# Shaping a nanobody interface for an ArsR family regulator

How can a binder grip a surface where a few nonpolar side chains lie among charged ones and exposed backbone? It must cover the greasy patches without stranding polar groups away from water. Here a nanobody faces that problem on an ArsR family transcriptional regulator from Desulfovibrionaceae. All structures and outcomes below are model predictions, untested by experiment.

Target sequence: MHLMEQLAERLKGLSDPTRLRLLALLDCGELCICDLMEALSLPQSKVSRHMSFLKKSGWVTSHRKGKWVYYTLADPDDQLQVAILTTLREYLPNLAVGAEDHERLKQYLKIKNADSCG

Starting nanobody: DVQLVESGGGLVQPGGSLRLSCAASGRTIRYLVMGWFRQAPGKEREFVVAINSGNRTEDAVSLEGRFTISRDNAKNTVYLQINSLRPEDTAVYYCASRGGPSLELVEFPQLYQYWGQGTLVTVSS

Predicted starting complex, target first:
């Protein structure tokens, strides 16, 4: 039995500045790949790789709407996961890089088509 | 999946008040952000007010505090109290939900995952 190893693998999902920024953005609701790319100013391949890691680690889920993939935070059935996400929500928006990410997302949401990604 | 059904719309006189309801099913709203939007004829959908899981609220500044959201987790229902109704409040009112408990960017309908069909509020002139 490797419950401690499973926890360690889950926490590895958070051990990256880009993935922490992605989680902070998803705290605002459902976002598609283009939203995340604009907010972080990163190419699709890099965002997709990190999102795959976060999905595998149990932090995010995805679903398809039309031809686009949308992401949300995973449902909190795990009380440890809920506690960690709650703590991150308290600290991450106060970091300068987090504020810049949110501002870029806000500006992008003002100009994009309401019912599509891109 | 969350299903949202609004009710309580109708014809009201200027200066009156109205309470809209949004019944949710499929999942508890306890951990969701719930919001109200409206769409007047010929206009884009507009943010009205939202409430998070901690009962903190955010409302559109332009609506001058006339719109109050509340929720009852036991009934899995969200309410919109509209006071001092004006003819420009005539619109279809939509209930919506999203994950993530933050109240940042709540005014952006693109971030809401589930939507009701809407209920019409008409304020006579």
């Amino acid at each position: 039995m490797h419950l401690m190893e499973q926890l360690a693998e889950r926490l590895k999902g958070l051990s990256d500045p880009t993935r922490l920024r992605l989680l902070a953005l998803l705290d605002c609701g459902e976002l598609c790949i283009c939203d995340l790319m604009e907010a972080l100013s990163l190419p699709q391949s890099k965002v997709s790789r990190h999102m795959s890691f976060l999905k595998k680690s149990g932090w995010v889920t995805s679903h398809r709407k039309g031809k686009w993939v949308y992401y949300t935070l995973a449902d909190p059935d795990d009380q440890l996961q809920v506690a960690i996400l709650t703590t991150l929500r308290e600290y991450l928006p106060n970091l300068a890089v987090g504020a810049e990410d949110h501002e870029r997302l806000k500006q992008y949401l003002k100009i994009k088509n309401a019912d599509s990604c891109g | 999946d969350v299903q949202l059904v609004e009710s309580g719309g109708g014809l009201v006189q200027p200066g009156g008040s109205l309470r809209l309801s949004c019944a949710a099913s499929g999942r508890t709203i306890r951990y969701l952000v719930m919001g109200w939007f409206r769409q007047a004829p010929g206009k884009e959908r507009e943010f009205v007010v939202a409430i998070n899981s901690g009962n903190r609220t955010e409302d559109a500044v332009s609506l001058e505090g006339r719109f109050t959201i509340s929720r009852d987790n036991a009934k899995n229902t969200v309410y919109l109290q509209i006071n001092s109704l004006r003819p420009e409040d005539t619109a279809v009112y939509y209930c919506a939900s999203r994950g993530g408990p933050s109240l940042e960017l709540v005014e952006f309908p693109q971030l809401y995952q589930y939507w009701g069909q809407g209920t019409l509020v008409t304020v006579s002139s």

Numbering is sequential along each chain, not by an antibody scheme. The starting nanobody is our first working design. Its CDR3 loop meets target residues D27 to L31 and the helical residues R89, L105, K106, L109 and K110.

## L111->F

In CDR3, L111 rests against target C28, L31 and L109 and shares a backbone hydrogen bond with E30. The mutant is predicted to bind more weakly than the working design, so leucine stays.

F111 touches the same three side chains, but the E30 bond disappears, as do hydrogen bonds from binder R98 and S102. The larger ring probably nudges the loop out of register.

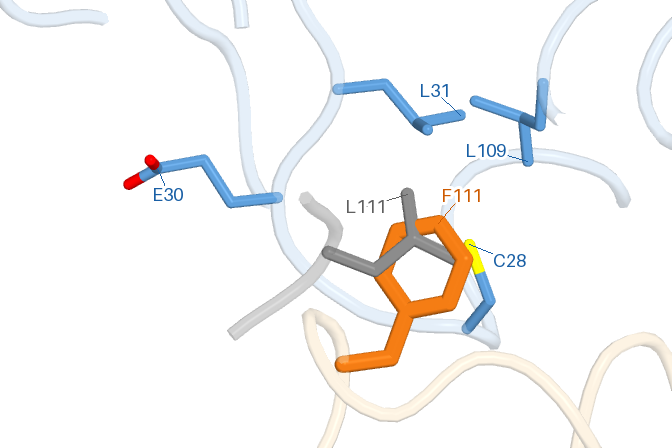
L111->F, with the old side chain gray, the new one orange, and target C28, E30, L31 and L109 blue. Only one of the repeated predictions is pictured each time, with dashes for its possible hydrogen bonds; the discussion ignores those that don't recur across predictions.

## R98->L, S102->Y and L105->S

Binder R98 and S102 hydrogen-bond to the target backbone at C28 and D27, respectively, while binder L105 lies against target C28, L105 and K106. This variant loses much of its predicted affinity and is discarded.

The model cannot place it reliably on the target, so contacts cannot explain the loss or single out an edit.

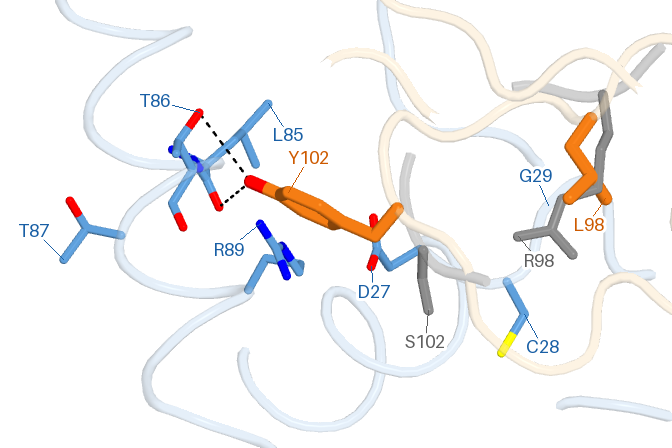
S102->Y and R98->L near target D27, C28, G29 and R89.

## P101->A

P101, in CDR3, leans on target R89. Changing it to alanine greatly strengthens the modelled interaction, and this mutant becomes the working design.

A101 keeps the R89 contact and adds backbone hydrogen bonding to target D27. Proline has no amide hydrogen to donate and restricts backbone shape, so removing it plausibly frees the main chain to pair with the target.

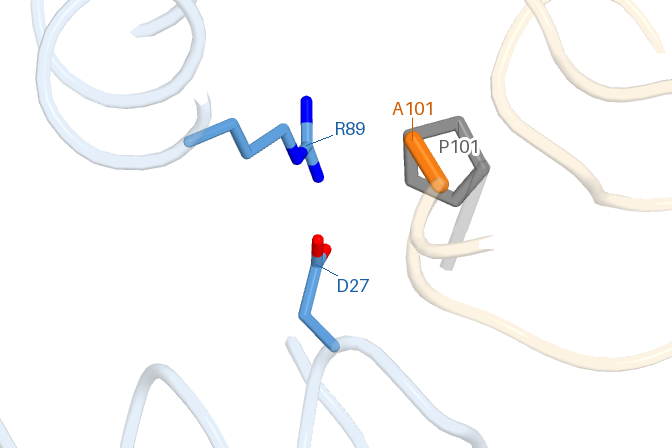
P101->A beside target D27 and R89.

## R30->K, G99->Q and Y112->W

R30 in CDR1 has no lasting target contact. In CDR3, G99 grazes target D27 to G29 and T72, and Y112 grazes E30. On this prediction, the edits would make binding stronger, and all three are carried forward.

Q99 now meets target T72 and hydrogen-bonds to D75, while K30 and W112 hold no steady contact. Only the glutamine visibly adds to the interface, but its share of the gain is not isolated.

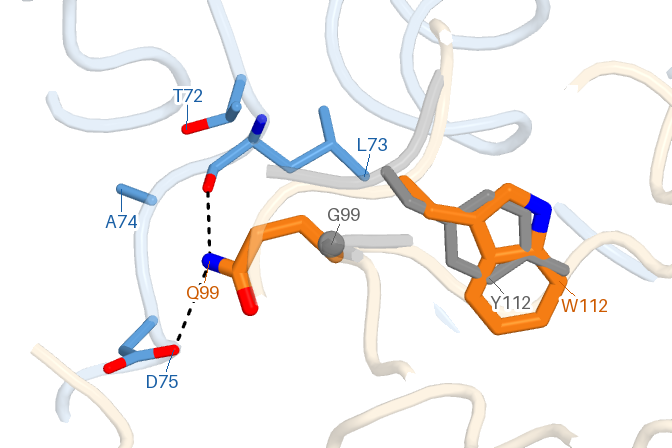
G99->Q and Y112->W, with target T72, L73, A74 and D75.

## Y31->S, F108->I and L111->D

Y31 in CDR1 covers target P76 and V82. In CDR3, F108 spans target K106, L109 and K110, and L111 touches L31 and L109 while bonding to E30. The mutant is expected to bind far more weakly than the working design and is set aside.

S31 loses its partners, I108 lets go of target L109, and D111 retains only L109. Shrinking two aromatic side chains and putting a carboxylate against a leucine could each be costly.

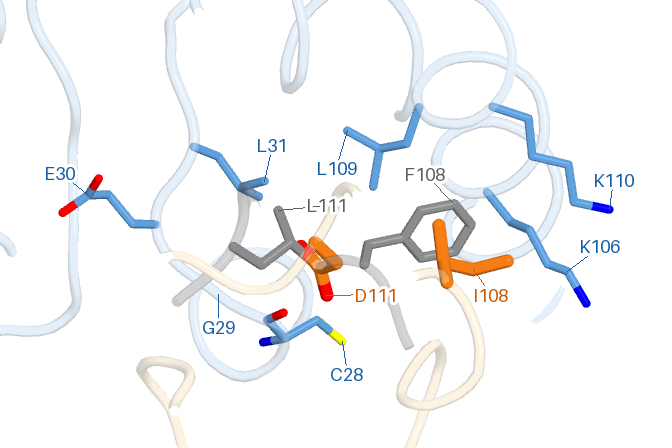
L111->D and F108->I, with target E30, L31, K106, L109 and K110.

## Y31->I, S102->F and F108->E

Binder Y31 sits on target P76 and V82, S102 on D27 and C28, and F108 on K106, L109 and K110. Computed affinity falls sharply in this variant, and the working design stands.

F102 reaches target A24, R89 and P93, but I31 makes only glancing contact, E108 has no steady partner, and binder L111 loses its E30 bond. The new packing apparently cannot offset the losses.

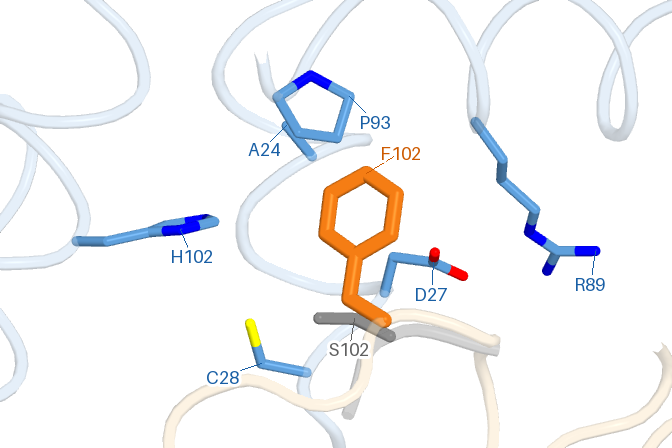
S102->F among target A24, D27, C28, R89 and P93.

## F108->L

The ring of binder F108 lies across target K106, L109 and K110. Leucine here weakens the predicted interaction, so phenylalanine is retained.

L108 no longer reaches K110, and binder Q99 loses its bond to target D75. Lysines offer long hydrocarbon stems beneath their charges, and a broad ring probably covers this pair better than leucine can.

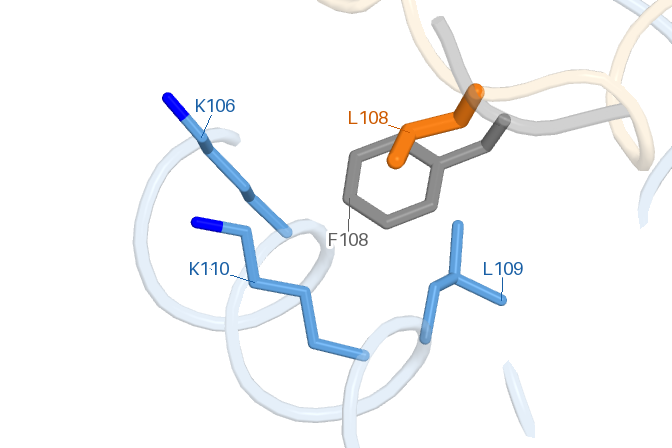
F108->L against target K106, L109 and K110.

## R98->Y, A101->M and L105->I

Binder R98 contacts target C28 and G29, A101 contacts D27 and R89, and binder L105 contacts target C28, L105 and K106. By this prediction, binding would be about the same, and the edits are not kept.

Y98 preserves the packing without arginine's hydrogen bond, M101 preserves the D27 bonds, and I105 adds target H102. These positions seem tolerant, although opposing effects could cancel.

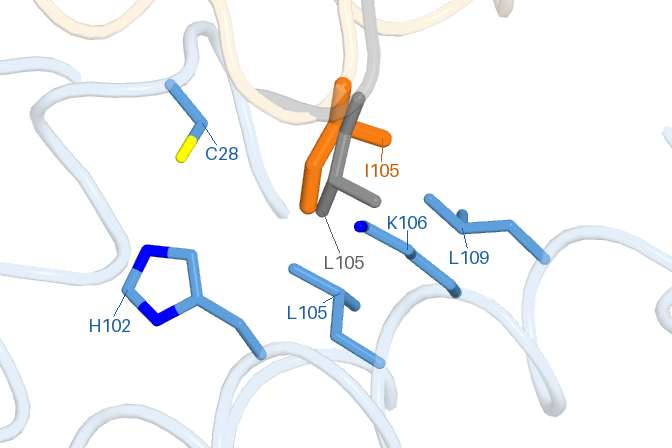
Binder L105->I, with target C28, H102, L105, K106 and L109.

## Q99->L, A101->L and F108->L

Binder Q99 touches target T72 and bonds to D75, A101 engages D27 and R89, and F108 spans K106, L109 and K110. This binder is predicted to hold far more weakly than the working design and is dropped.

L99 trades the D75 bond for target P76, and L101 adds V82. However, L108 misses K110 and binder L111 loses its E30 bond. F108->L is unfavorable alone, and the larger loss suggests that the other edits compound it.

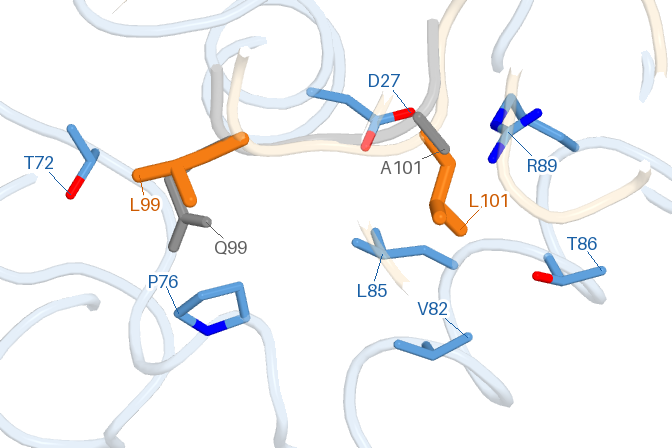
Q99->L and A101->L near target D27, T72, P76, V82 and R89.

## A101->G

Binder A101 bonds to target D27 through its backbone and touches R89. The glycine variant roughly keeps its predicted affinity, and alanine stays.

G101 gives up R89 but preserves the D27 bonds. This supports the inference that alanine's advantage over proline comes from the backbone, with little owed to its methyl group.

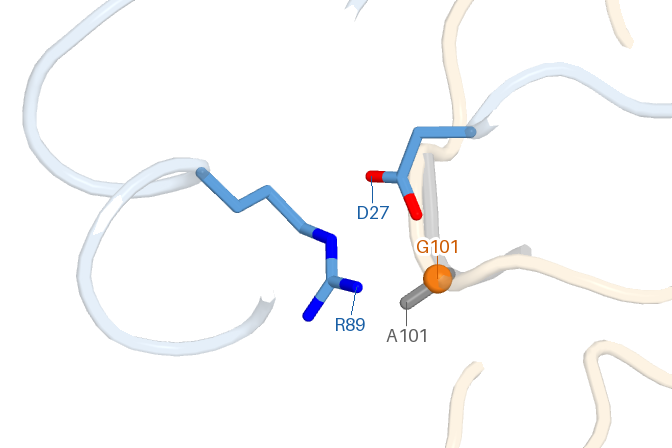
A101->G beside target D27 and R89.

## Y31->W

Y31 in CDR1 rests on target P76 and V82. Tryptophan leaves the modelled interaction essentially unchanged and is not adopted.

W31 meets the same two residues. One ring appears sufficient for this small nonpolar patch.

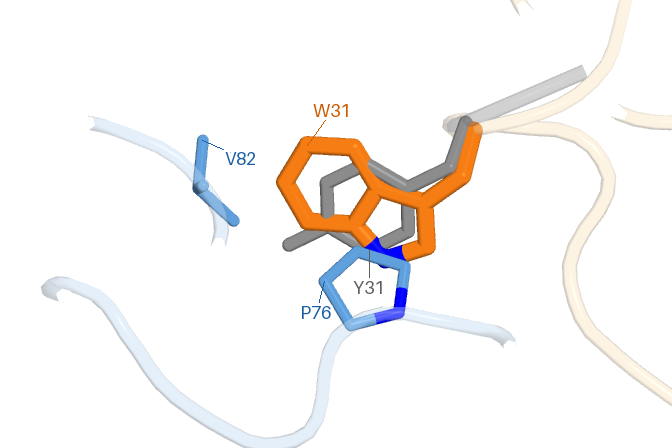
Y31->W against target P76 and V82.

## R98->F

Binder R98 lies along target C28 and G29 and hydrogen-bonds to the C28 backbone. On this prediction, phenylalanine would make binding stronger, and the edit joins the working design.

F98 keeps the packing without the bond, while binder Q99 shifts from target T72 and D75 to L73 and A74. Glycine leaves the target backbone exposed, and a flat ring may cover it more cheaply than a flexible, strongly hydrated arginine. Any similar benefit from Y98 earlier could have been masked by its companion edits.

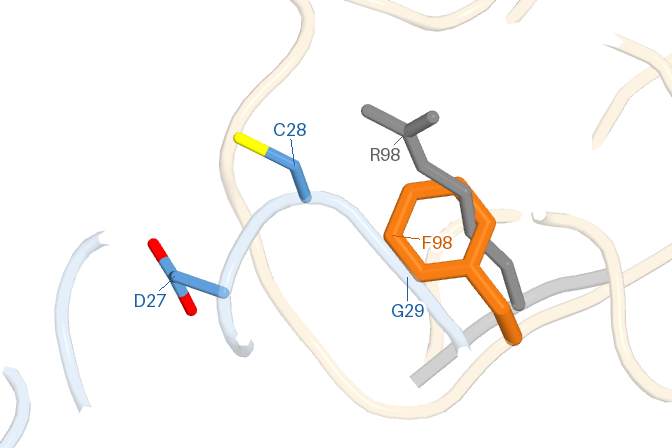
R98->F beside target D27, C28 and G29.

## R27->Y, F98->Q and F108->M

R27 in CDR1 forms a salt bridge with target D75, F98 covers C28 and G29, and F108 spans K106, L109 and K110. The variant suffers a large loss of computed affinity and is discarded.

Y27 has no stable partner, Q98 only brushes the target, and M108 misses K106. Losing both CDR3 rings is a plausible cause, but these effects cannot be separated.

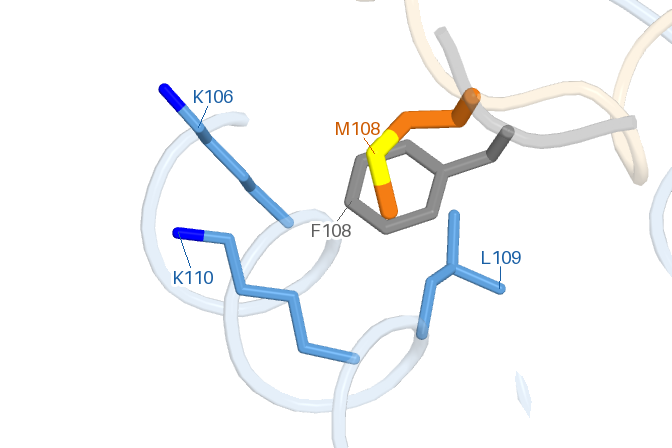
F108->M against target K106, L109 and K110.

## E107->D

E107 in CDR3 only skims target K106. Shortening it to aspartate makes little difference to the predicted interaction, so glutamate remains.

D107 has no persistent contact. Opposite charges on an exposed surface often contribute little, which may be the case here.

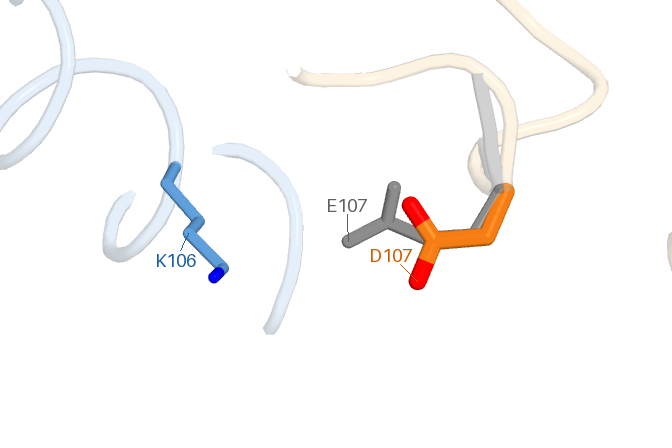
E107->D near target K106.

## L111->I

Binder L111 nestles against target C28, L31 and L109 and pairs with the E30 backbone. With isoleucine, predicted binding would be much the same, and leucine is kept.

I111 moves its packing to target G29 but holds the E30 bond, and binder Q110 gains a bond to the L109 backbone. Since F111 and D111 both lost the E30 bond, backbone pairing may matter more than exact packing.

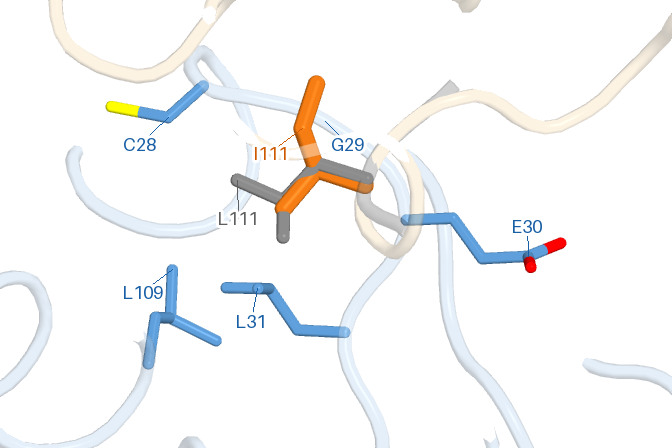
L111->I among target C28, G29, E30, L31 and L109.

## R27->E, Y31->F and S102->A

Binder R27 pairs with target D75, Y31 covers P76 and V82, and S102 bonds to D27 and touches C28. The mutant is expected to bind about as strongly as the working design, which is unchanged.

F31 and A102 preserve their predecessors' contacts, suggesting that neither hydroxyl is needed. E27 puts a negative charge near target D75, so the salt bridge seems dispensable too, unless the other edits compensate.

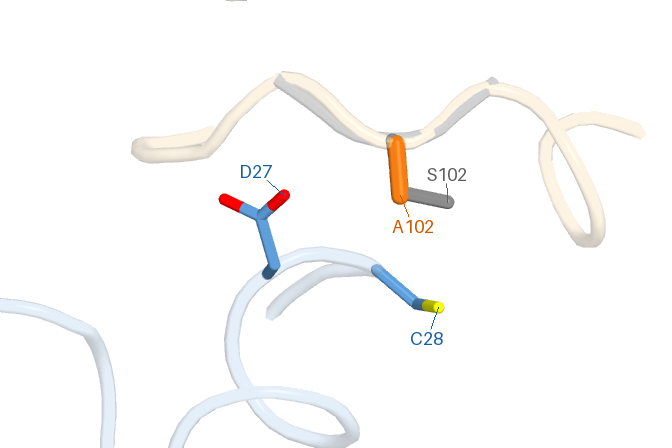
S102->A beside target D27 and C28.

## The resulting design and what the target asks for

The best design carries R30->K, R98->F, G99->Q, P101->A and Y112->W, and is predicted to bind far more strongly than the starting nanobody.

Final sequence: DVQLVESGGGLVQPGGSLRLSCAASGRTIKYLVMGWFRQAPGKEREFVVAINSGNRTEDAVSLEGRFTISRDNAKNTVYLQINSLRPEDTAVYYCASFQGASLELVEFPQLWQYWGQGTLVTVSS

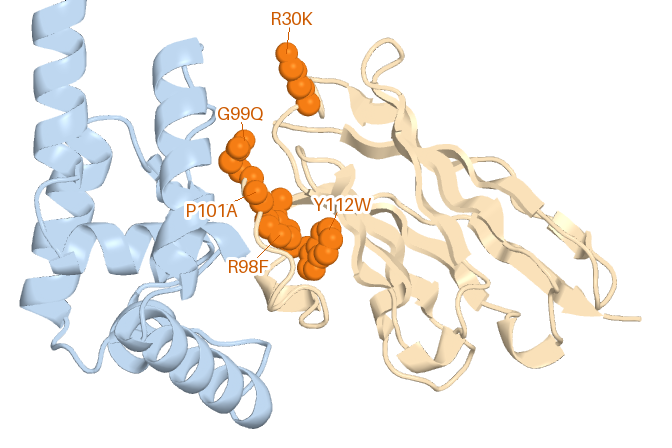
The final complex, with the target pale blue, the binder pale orange, and side chains that differ from the start as orange spheres.

The predictions favor a CDR3 whose backbone hydrogen-bonds to the target, through binder 101 and 102 to D27 and through 111 to E30. Alanine or glycine suits 101, small serine or probably alanine suits 102, and leucine or isoleucine suits 111.

Around those bonds, they favor nonpolar cover: phenylalanine at binder 98 over target C28 and G29, and phenylalanine at 108 across K106, L109 and K110. An aromatic at binder 31 and an aliphatic residue at binder 105 also fit, though that evidence comes largely from combined edits. Charge pairing at binder 27 and side-chain length at 107 appear secondary.

The predictions argue against proline at 101, phenylalanine at 111 and leucine at 108. Mutants that put serine, glutamine or an acidic residue at the nonpolar positions all fare much worse, although always with other edits present. Extra packing seems a poor trade when it costs the backbone bond to target E30.